# Fitting an antibody Fv to an anti-sigma factor antagonist

A binder for this site on the anti-sigma factor antagonist from Streptosporangiaceae faces a mixed chemical problem. The largely helical surface combines leucines and alanines with glutamine, histidine, arginine and acidic side chains. Covering the nonpolar groups releases ordered water, but each polar group that loses its water needs a new partner of suitable charge and geometry.

The target sequence is: MRVIHRGHCSVLEVGGHLDFITAPTLTDHIDTLWEPSAGPRLVLELSQLTFYDSTALGVLAHTLQRVQATPTSRLLLAGVPDGLRHLLERTGLLAHFGLRDSTEQAVADLLSA

The starting antibody Fv is: VH: QVQLVQSGAEVKKPGSSVKVSCKASGGSMLDYTYHWVRQAPGQGLEWMGEINLEIGFIDYNQRFKGRVTITADESTSTAYMELSSLRSEDTAVYYCARRNTKVTDSAIDIWGQGTLVTVSS VL: DIVMTQTPLSLSVTPGQPASISCRSSQSLLSGDGKNALHWYLQKPGQSPQLLIYEASNRFSGVPDRFSGSGSGTDFTLKISRVEAEDVGVYYCMQEYSAPITFGQGTKLEIK

The two are predicted to dock like this:
Amino acid sequence: MRVIHRGHCSVLEVGGHLDFITAPTLTDHIDTLWEPSAGPRLVLELSQLTFYDSTALGVLAHTLQRVQATPTSRLLLAGVPDGLRHLLERTGLLAHFGLRDSTEQAVADLLSA
Amino acid sequence: QVQLVQSGAEVKKPGSSVKVSCKASGGSMLDYTYHWVRQAPGQGLEWMGEINLEIGFIDYNQRFKGRVTITADESTSTAYMELSSLRSEDTAVYYCARRNTKVTDSAIDIWGQGTLVTVSS
Amino acid sequence: DIVMTQTPLSLSVTPGQPASISCRSSQSLLSGDGKNALHWYLQKPGQSPQLLIYEASNRFSGVPDRFSGSGSGTDFTLKISRVEAEDVGVYYCMQEYSAPITFGQGTKLEIK
């Protein structure tokens, strides 16, 4: 997992497995981005994920709910693998996320808002 | 046969609250999202919110912000919707509905019979 | 919020004749996998809504083959090839592309 700052946006690249074992690491990285009075403009770059399960959905859902509770924060998902997109769709979560094909598009959209 | 059975009609005063139940027969609640949709007399359908109990996700239509609470109890296979600070405009039939999250290519396909809530002074 | 606009809002049809209902969304409902998050429901008088067509063009189990759906992106159509008396009610399109889930205003179908 790698954090990249692009202006006022934080890009968190997540690769390999997102499951019960690795989810705490992702949560810890996300937690470092929250200020007491402001949340981040966050892109989760997911194109390098090779495994994801219900724990991955739980982390994504929790992050979204936290962003929705924080007026200054935004969340976009970039490069979502087809398998994860289908899982989000089947579980009814897809409609709640903003998706972009690339990190560049996601960053552009967050900075223009 | 899968059914969603809702609690009976209610008459409420303005400013009070109502809690509608929706009991599912057959299957685990963890396999579905549960939705609440209302319909005022002679009007269209309005989505109120959803719950996915398996992943712990709840979302609400922001037009009901702060007034709607959606919960579920897996042990009784029952979903609930509570609407507070009732107004006459909240007079409607309230539907629960569900969507299978364990199959591809699905939509909301099972609806409860509806619960009429009448708000009058 | 995605606005769903149905036309016509009311339709009076002679039995045995075709009917066509249009639904237009304020933004594309086409997902990256080529599926449209657009569904059609019928609410018969005094009943709950029932699913007719899911993902724009797929008939739900038990729905007669005189019902068909078509379209993609922002423009969708429900067709009934030969209207029968049992088809009376209000037809709704519904988008599930982006929360909040929204419905068209409804199209009331009557027999004349």
């Amino acid at each position: 997992m790698r954090v990249i700052h692009r202006g006022h946006c934080s890009v968190l690249e997540v690769g390999g497995h997102l499951d019960f074992i690795t989810a705490p690491t992702l949560t810890d990285h996300i937690d470092t981005l929250w200020e007491p009075s402001a949340g981040p403009r966050l892109v989760l770059e997911l194109s390098q994920l090779t495994f994801y399960d219900s724990t991955a959905l739980g982390v994504l859902a929790h992050t979204l709910q936290r962003v929705q509770a924080t007026p200054t924060s935004r969340l976009l998902l970039a490069g979502v693998p087809d398998g994860l997109r289908h899982l989000l769709e089947r579980t009814g979560l897809l409609a709640h996320f903003g998706l972009r094909d690339s990190t560049e598009q996601a960053v552009a959209d967050l900075l223009s808002a | 046969q899968v059914q969603l059975v809702q609690s009976g009609a209610e008459v409420k005063k303005p400013g009070s609250s109502v809690k509608v139940s929706c009991k599912a027969s057959g299957g685990s609640m963890l396999d579905y999202t549960y939705h609440w949709v209302r319909q005022a007399p002679g009007q269209g359908l309005e989505w109120m919110g959803e719950i996915n109990l398996e992943i712990g996700f709840i979302d609400y239509n922001q037009r009901f912000k702060g007034r709607v609470t959606i919960t579920a109890d897996e042990s009784t296979s029952t979903a609930y919707m509570e609407l507070s600070s009732l107004r006459s405009e909240d007079t409607a039939v309230y539907y629960c509905a569900r969507r299978n999250t364990k199959v591809t290519d699905s939509a909301i396909d099972i609806w409860g019979q509806g619960t009429l809530v009448t708000v009058s002074s | 919020d995605i606005v769903m606009t149905q036309t016509p809002l009311s339709l009076s049809v002679t039995p045995g004749q075709p009917a066509s209902i249009s639904c237009r969304s304020s933004q594309s409902l086409l997902s990256g996998d080529g599926k449209n998050a657009l569904h059609w429901y019928l609410q018969k008088p005094g009943q709950s809504p029932q699913l007719l067509i899911y993902e724009a063009s797929n008939r739900f189990s038990g729905v007669p083959d005189r019902f068909s759906g078509s379209g993609s992106g922002t423009d969708f159509t429900l067709k009934i090839s030969r209207v029968e008396a049992e088809d009376v009610g209000v037809y709704y399109c519904m988008q599930e592309y982006s929360a909040p889930i929204t419905f068209g205003q409804g199209t009331k179908l009557e027999i004349k």

All structures and effects on binding described here are computational predictions, not experimental measurements. Binder residues carry the prefix H: for the heavy chain or L: for the light chain, and target residues have no prefix. Numbering runs sequentially along each chain and follows no antibody convention. Each round is compared with the parent, the best design up to that point.

In the starting model, H:F57 of CDR-H2 lies against target A61, L64, Q65, L93 and H96, while H:I55 also meets L93. H:E50 and H:D59 both hydrogen-bond to H96, and CDR-H3 contacts the stretch from E89 to T91.

## Round 1: H:G56->Q

Glutamine replaces a CDR-H2 glycine that only grazes target Q65. The modelled interaction gets weaker, and the parent is kept.

The variant cannot be placed reliably on the target, so its contacts are unknown. Glycine allows backbone angles that strain other residues, and this loop may need that freedom to present the neighbouring H:F57.

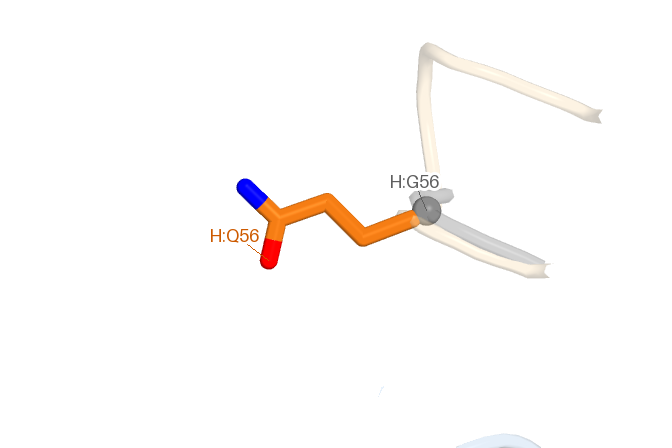
The H:G56->Q site has no target residue near enough to draw; in close-ups, the old side chain is gray, the new one orange and target residues blue. The close-ups each come from a single predicted structure, whose polar contacts are dashed; only those that persist from model to model count as bonds in the text.

## Round 2: L:S98->F

A CDR-L3 serine in slight contact with target A95 becomes phenylalanine. The mutation is predicted to be severely damaging and is discarded.

No dependable model of the complex emerges. One possibility is that the large ring disturbs the adjacent L:A99, whose backbone hydrogen-bonds to that of A95 in the parent.

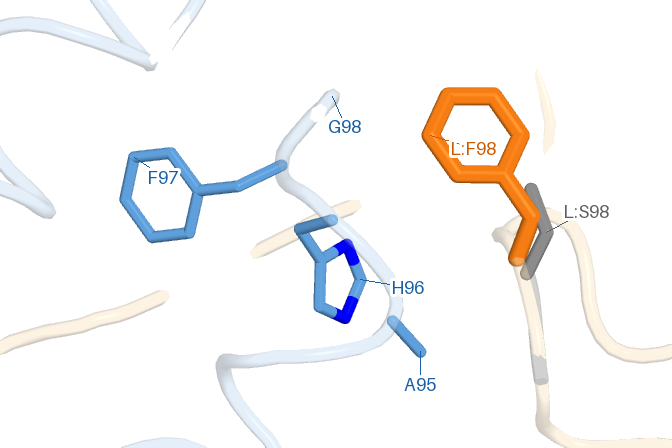
L:S98->F is shown with target A95, H96, F97 and G98.

## Round 3: H:E50->A

H:E50 rests against target H96 and hydrogen-bonds to it. Trimming it to alanine makes the modelled interaction much weaker, so glutamate stays.

The variant's binding geometry is uncertain, but a methyl group can neither accept a hydrogen bond nor reach as far as glutamate. Depriving the histidine of a polar partner is the likely cost.

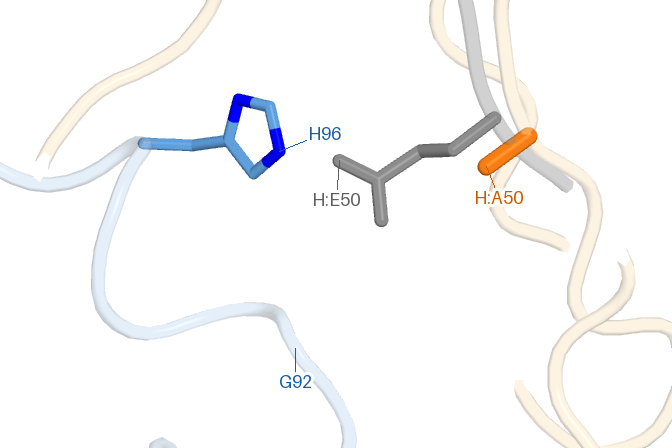
H:E50->A appears beside target G92 and H96.

## Round 4: H:R99->Y

Tyrosine takes the place of a CDR-H3 arginine that hydrogen-bonds to the backbone of target E89 and R90. Predicted binding falls sharply, and the arginine is retained.

There is no trustworthy arrangement to inspect. Arginine offers several hydrogen-bond donors and a positive charge, which suit backbone carbonyls near the end of a helix. A single hydroxyl on a rigid ring probably cannot do the same job.

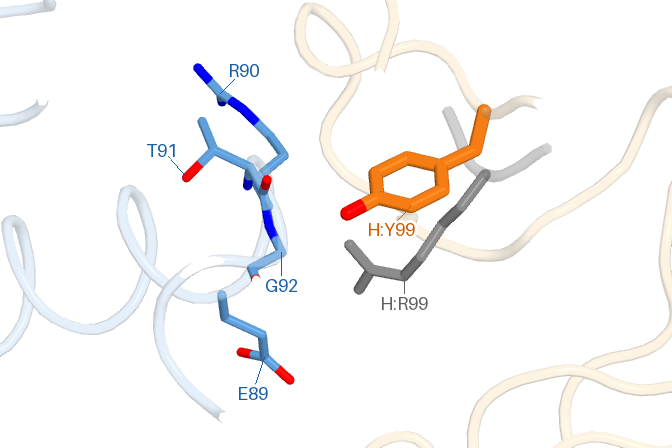
H:R99->Y is drawn with target E89, R90, T91 and G92.

## Round 5: L:Y97->R

This mutation puts arginine in place of a CDR-L3 tyrosine that just brushes target A95. It is predicted to be damaging, and the parent stands.

The new contacts are unresolved, and the old one is too slight to explain the loss. The aromatic ring may support the loop's shape in a way that a flexible, charged side chain does not.

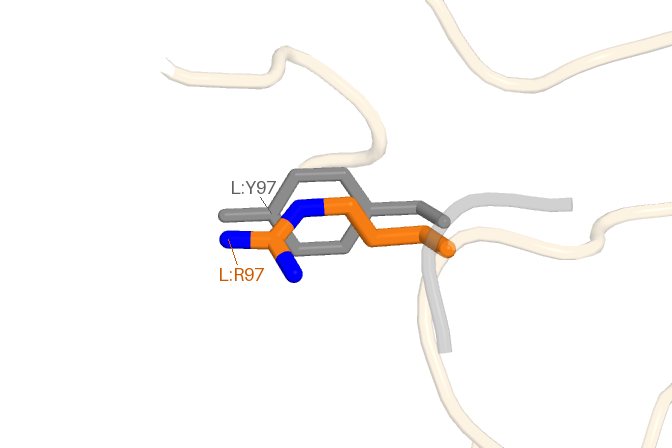
L:Y97->R is shown with no target residue in drawing range.

## Round 6: H:G56->S

The glycine at the fringe of target Q65 now becomes serine. The modelled interaction gets far weaker, and glycine again remains.

This variant also lacks a reliable placement. Since the small serine fares badly, as does the larger glutamine, bulk alone is a poor explanation. A need for glycine's backbone geometry would fit both results.

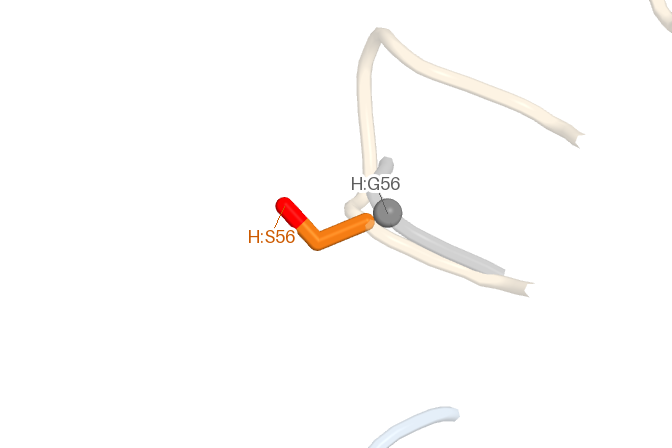
The view of H:G56->S includes no target residue, as none is close enough.

## Round 7: H:K102->I

H:K102 in CDR-H3, which makes only glancing contact with target R90, changes to isoleucine. The calculation predicts heavy damage to binding, so lysine is kept.

The complex is too uncertain for contacts to explain this. Removing a positive charge near an arginine might seem helpful, but a branched, nonpolar residue could also alter the loop's conformation or solvation.

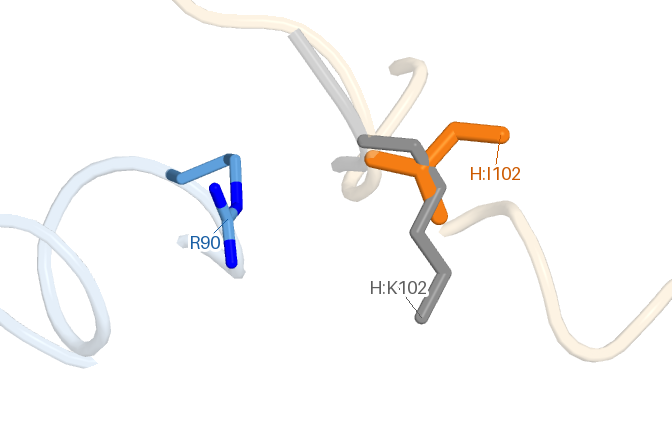
H:K102->I is pictured next to target R90.

## Round 8: L:S98->D

Aspartate replaces the serine that skims target A95. A much weaker modelled interaction follows, and the starting design remains the parent.

Once more, no binding arrangement can be assigned with confidence. Both an aromatic and an acidic replacement do poorly, which suggests that this position needs a small, neutral side chain.

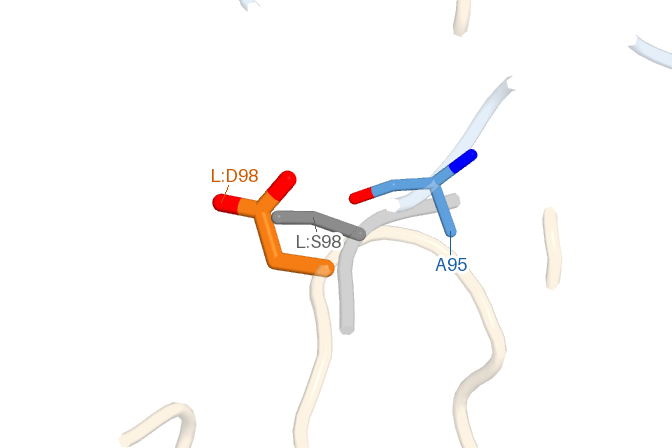
L:S98->D is shown alongside target A95.

## Round 9: H:I58->T

H:I58 in CDR-H2 hydrogen-bonds through its backbone to target Q65. Changing it to threonine is predicted to be advantageous, and the variant becomes the parent.

H:T58 makes the same backbone bond, so no new contact at this position accounts for the gain. Threonine keeps the branched shape but is smaller and more polar, which may suit the local solvent exposure or loop structure better.

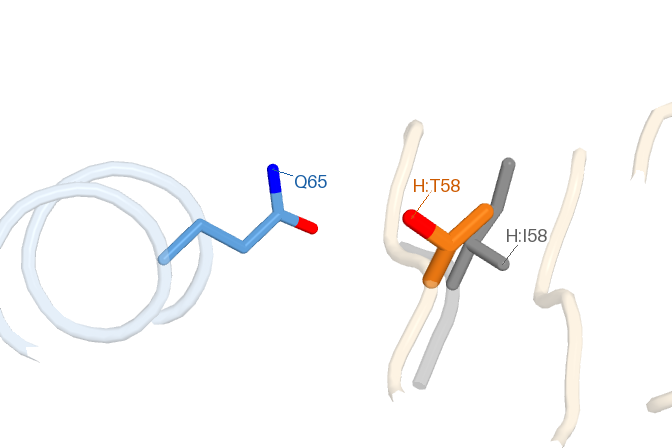
H:I58->T is drawn with target Q65.

## Round 10: L:G32->K

Lysine replaces a CDR-L1 glycine that scarcely reaches target R85. The modelled interaction gets stronger, and the mutation is carried forward with H:T58.

L:K32 lies against R85 and forms a salt bridge with target D101. Its long hydrocarbon stem probably lets it pack beside the arginine while delivering its charge to the aspartate. Next door, L:D33 regains a hydrogen bond to target H86 that is also seen in the starting model, and this may contribute.

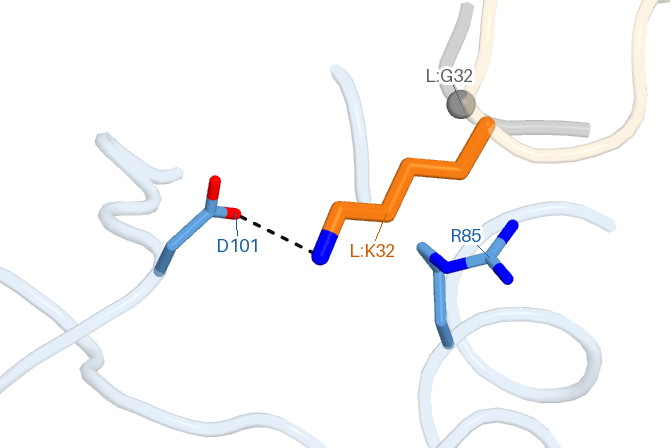
L:G32->K appears with target R85 and D101.

## Round 11: L:D33->W

In this parent, L:D33 forms a salt bridge with target R85 and both touches and hydrogen-bonds to H86, although it sits near the like-charged E89. Substituting tryptophan is predicted to be highly damaging, so aspartate stays.

The indole lies against R85 and H86, but the salt bridge and hydrogen bond are gone. Elsewhere, H:N52 loses its hydrogen bond to the backbone of T91, hinting that the bulky ring shifts the interface. Relief from charge repulsion apparently cannot repay these losses.

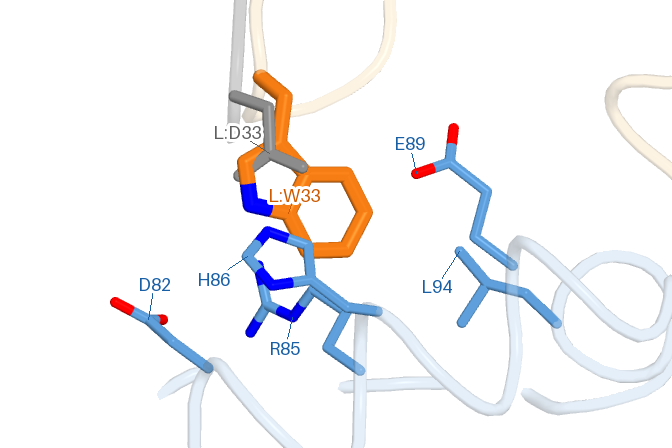
L:D33->W is shown among target D82, R85, H86, E89 and L94.

## Round 12: H:T104->D

A CDR-H3 threonine in marginal contact with target R90 becomes aspartate. This strengthens the modelled interaction, and the variant takes over as parent.

H:D104 forms a salt bridge with R90, the likely source of the gain. The binder now engages that arginine's side chain as well as its backbone. The hydrogen bond from L:D33 to H86 disappears, which suggests that this particular bond is dispensable.

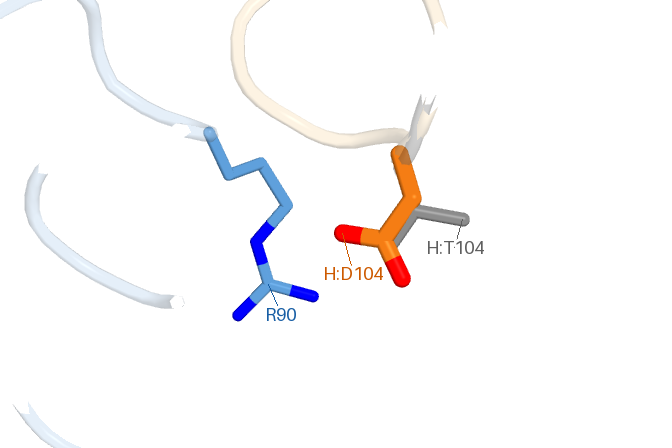
H:T104->D is pictured with target R90.

## Round 13: H:L30->T

Threonine replaces a CDR-H1 leucine that has no persistent contact with the target. The mutation is predicted to be tolerated but brings no clear advantage, and it is not kept.

H:T30 likewise finds no steady partner, which probably explains the neutral result. H:R99 picks up a hydrogen bond to the backbone of E89 without evident benefit.

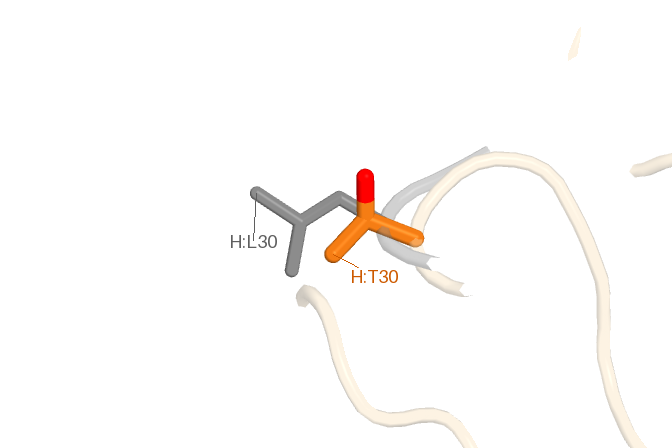
H:L30->T is shown with no target residue near enough to include.

## Round 14: L:E96->N

L:E96 in CDR-L3, at the very edge of target A95, changes to asparagine. The modelled interaction is essentially unchanged, and the parent keeps its glutamate.

Asparagine makes the same faint contact. Neither the negative charge nor the extra length of glutamate seems important here.

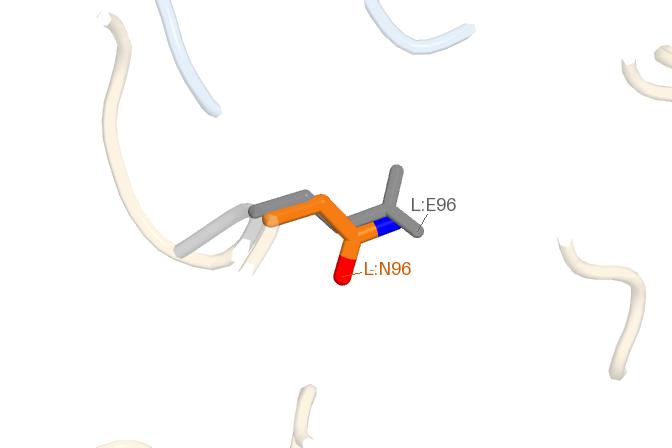
The close-up of L:E96->N has no target residue within drawing distance.

## Round 15: H:T58->S

Serine replaces the threonine whose backbone hydrogen-bonds to target Q65. Predicted binding holds about level, so threonine remains.

The backbone bond persists. Because serine matches threonine, and threonine improves on isoleucine, smaller size or polarity probably matters more than branching.

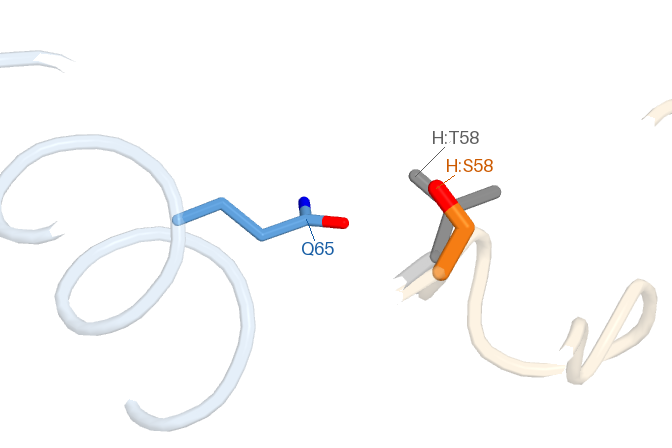
H:T58->S is drawn beside target Q65.

## The resulting design: H:I58->T + L:G32->K + H:T104->D

The best design of the series is: VH: QVQLVQSGAEVKKPGSSVKVSCKASGGSMLDYTYHWVRQAPGQGLEWMGEINLEIGFTDYNQRFKGRVTITADESTSTAYMELSSLRSEDTAVYYCARRNTKVDDSAIDIWGQGTLVTVSS VL: DIVMTQTPLSLSVTPGQPASISCRSSQSLLSKDGKNALHWYLQKPGQSPQLLIYEASNRFSGVPDRFSGSGSGTDFTLKISRVEAEDVGVYYCMQEYSAPITFGQGTKLEIK

Its modelled interaction is far stronger than that of the starting design, and its interface is predicted with confidence.

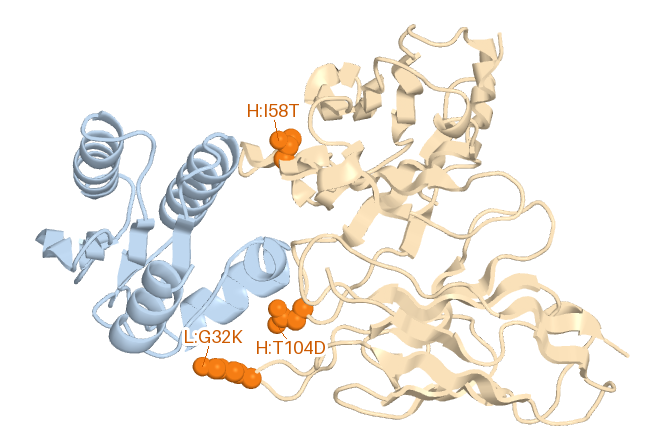
The whole final complex shows the target in pale blue and the binder in pale orange, with side chains that differ from the start as orange spheres.

## What this target wants from a binder

The predictions favor a nonpolar patch surrounded by well-matched polar groups. In the final model, aromatic H:F57 and aliphatic H:I55 cover the surface around target L57, L64 and L93, although neither is varied here. Target H96 is held by the acidic H:E50 and H:D59, and the results support keeping the glutamate, along with H:R99 as a donor to the backbone of R90. H:N52 and L:A99 add hydrogen bonds to the target backbone at T91 and A95.

Around this core, the predictions favor complementary charges: lysine at L:32 for target D101 and aspartate at H:104 for R90. They also favor a small hydroxyl-bearing residue at H:58 and glycine at H:56, both of which bond to Q65 through their backbones, and serine at L:98.

The changes to avoid are adding a side chain at H:56, putting bulk or negative charge at L:98, and trading H:R99 or L:D33 for the aromatic residues tried. H:L30 and L:E96 tolerate their replacements, but sparse contact does not make a position free to change: L:Y97 and H:K102 hardly meet the target, yet the substitution tried at each weakens predicted binding.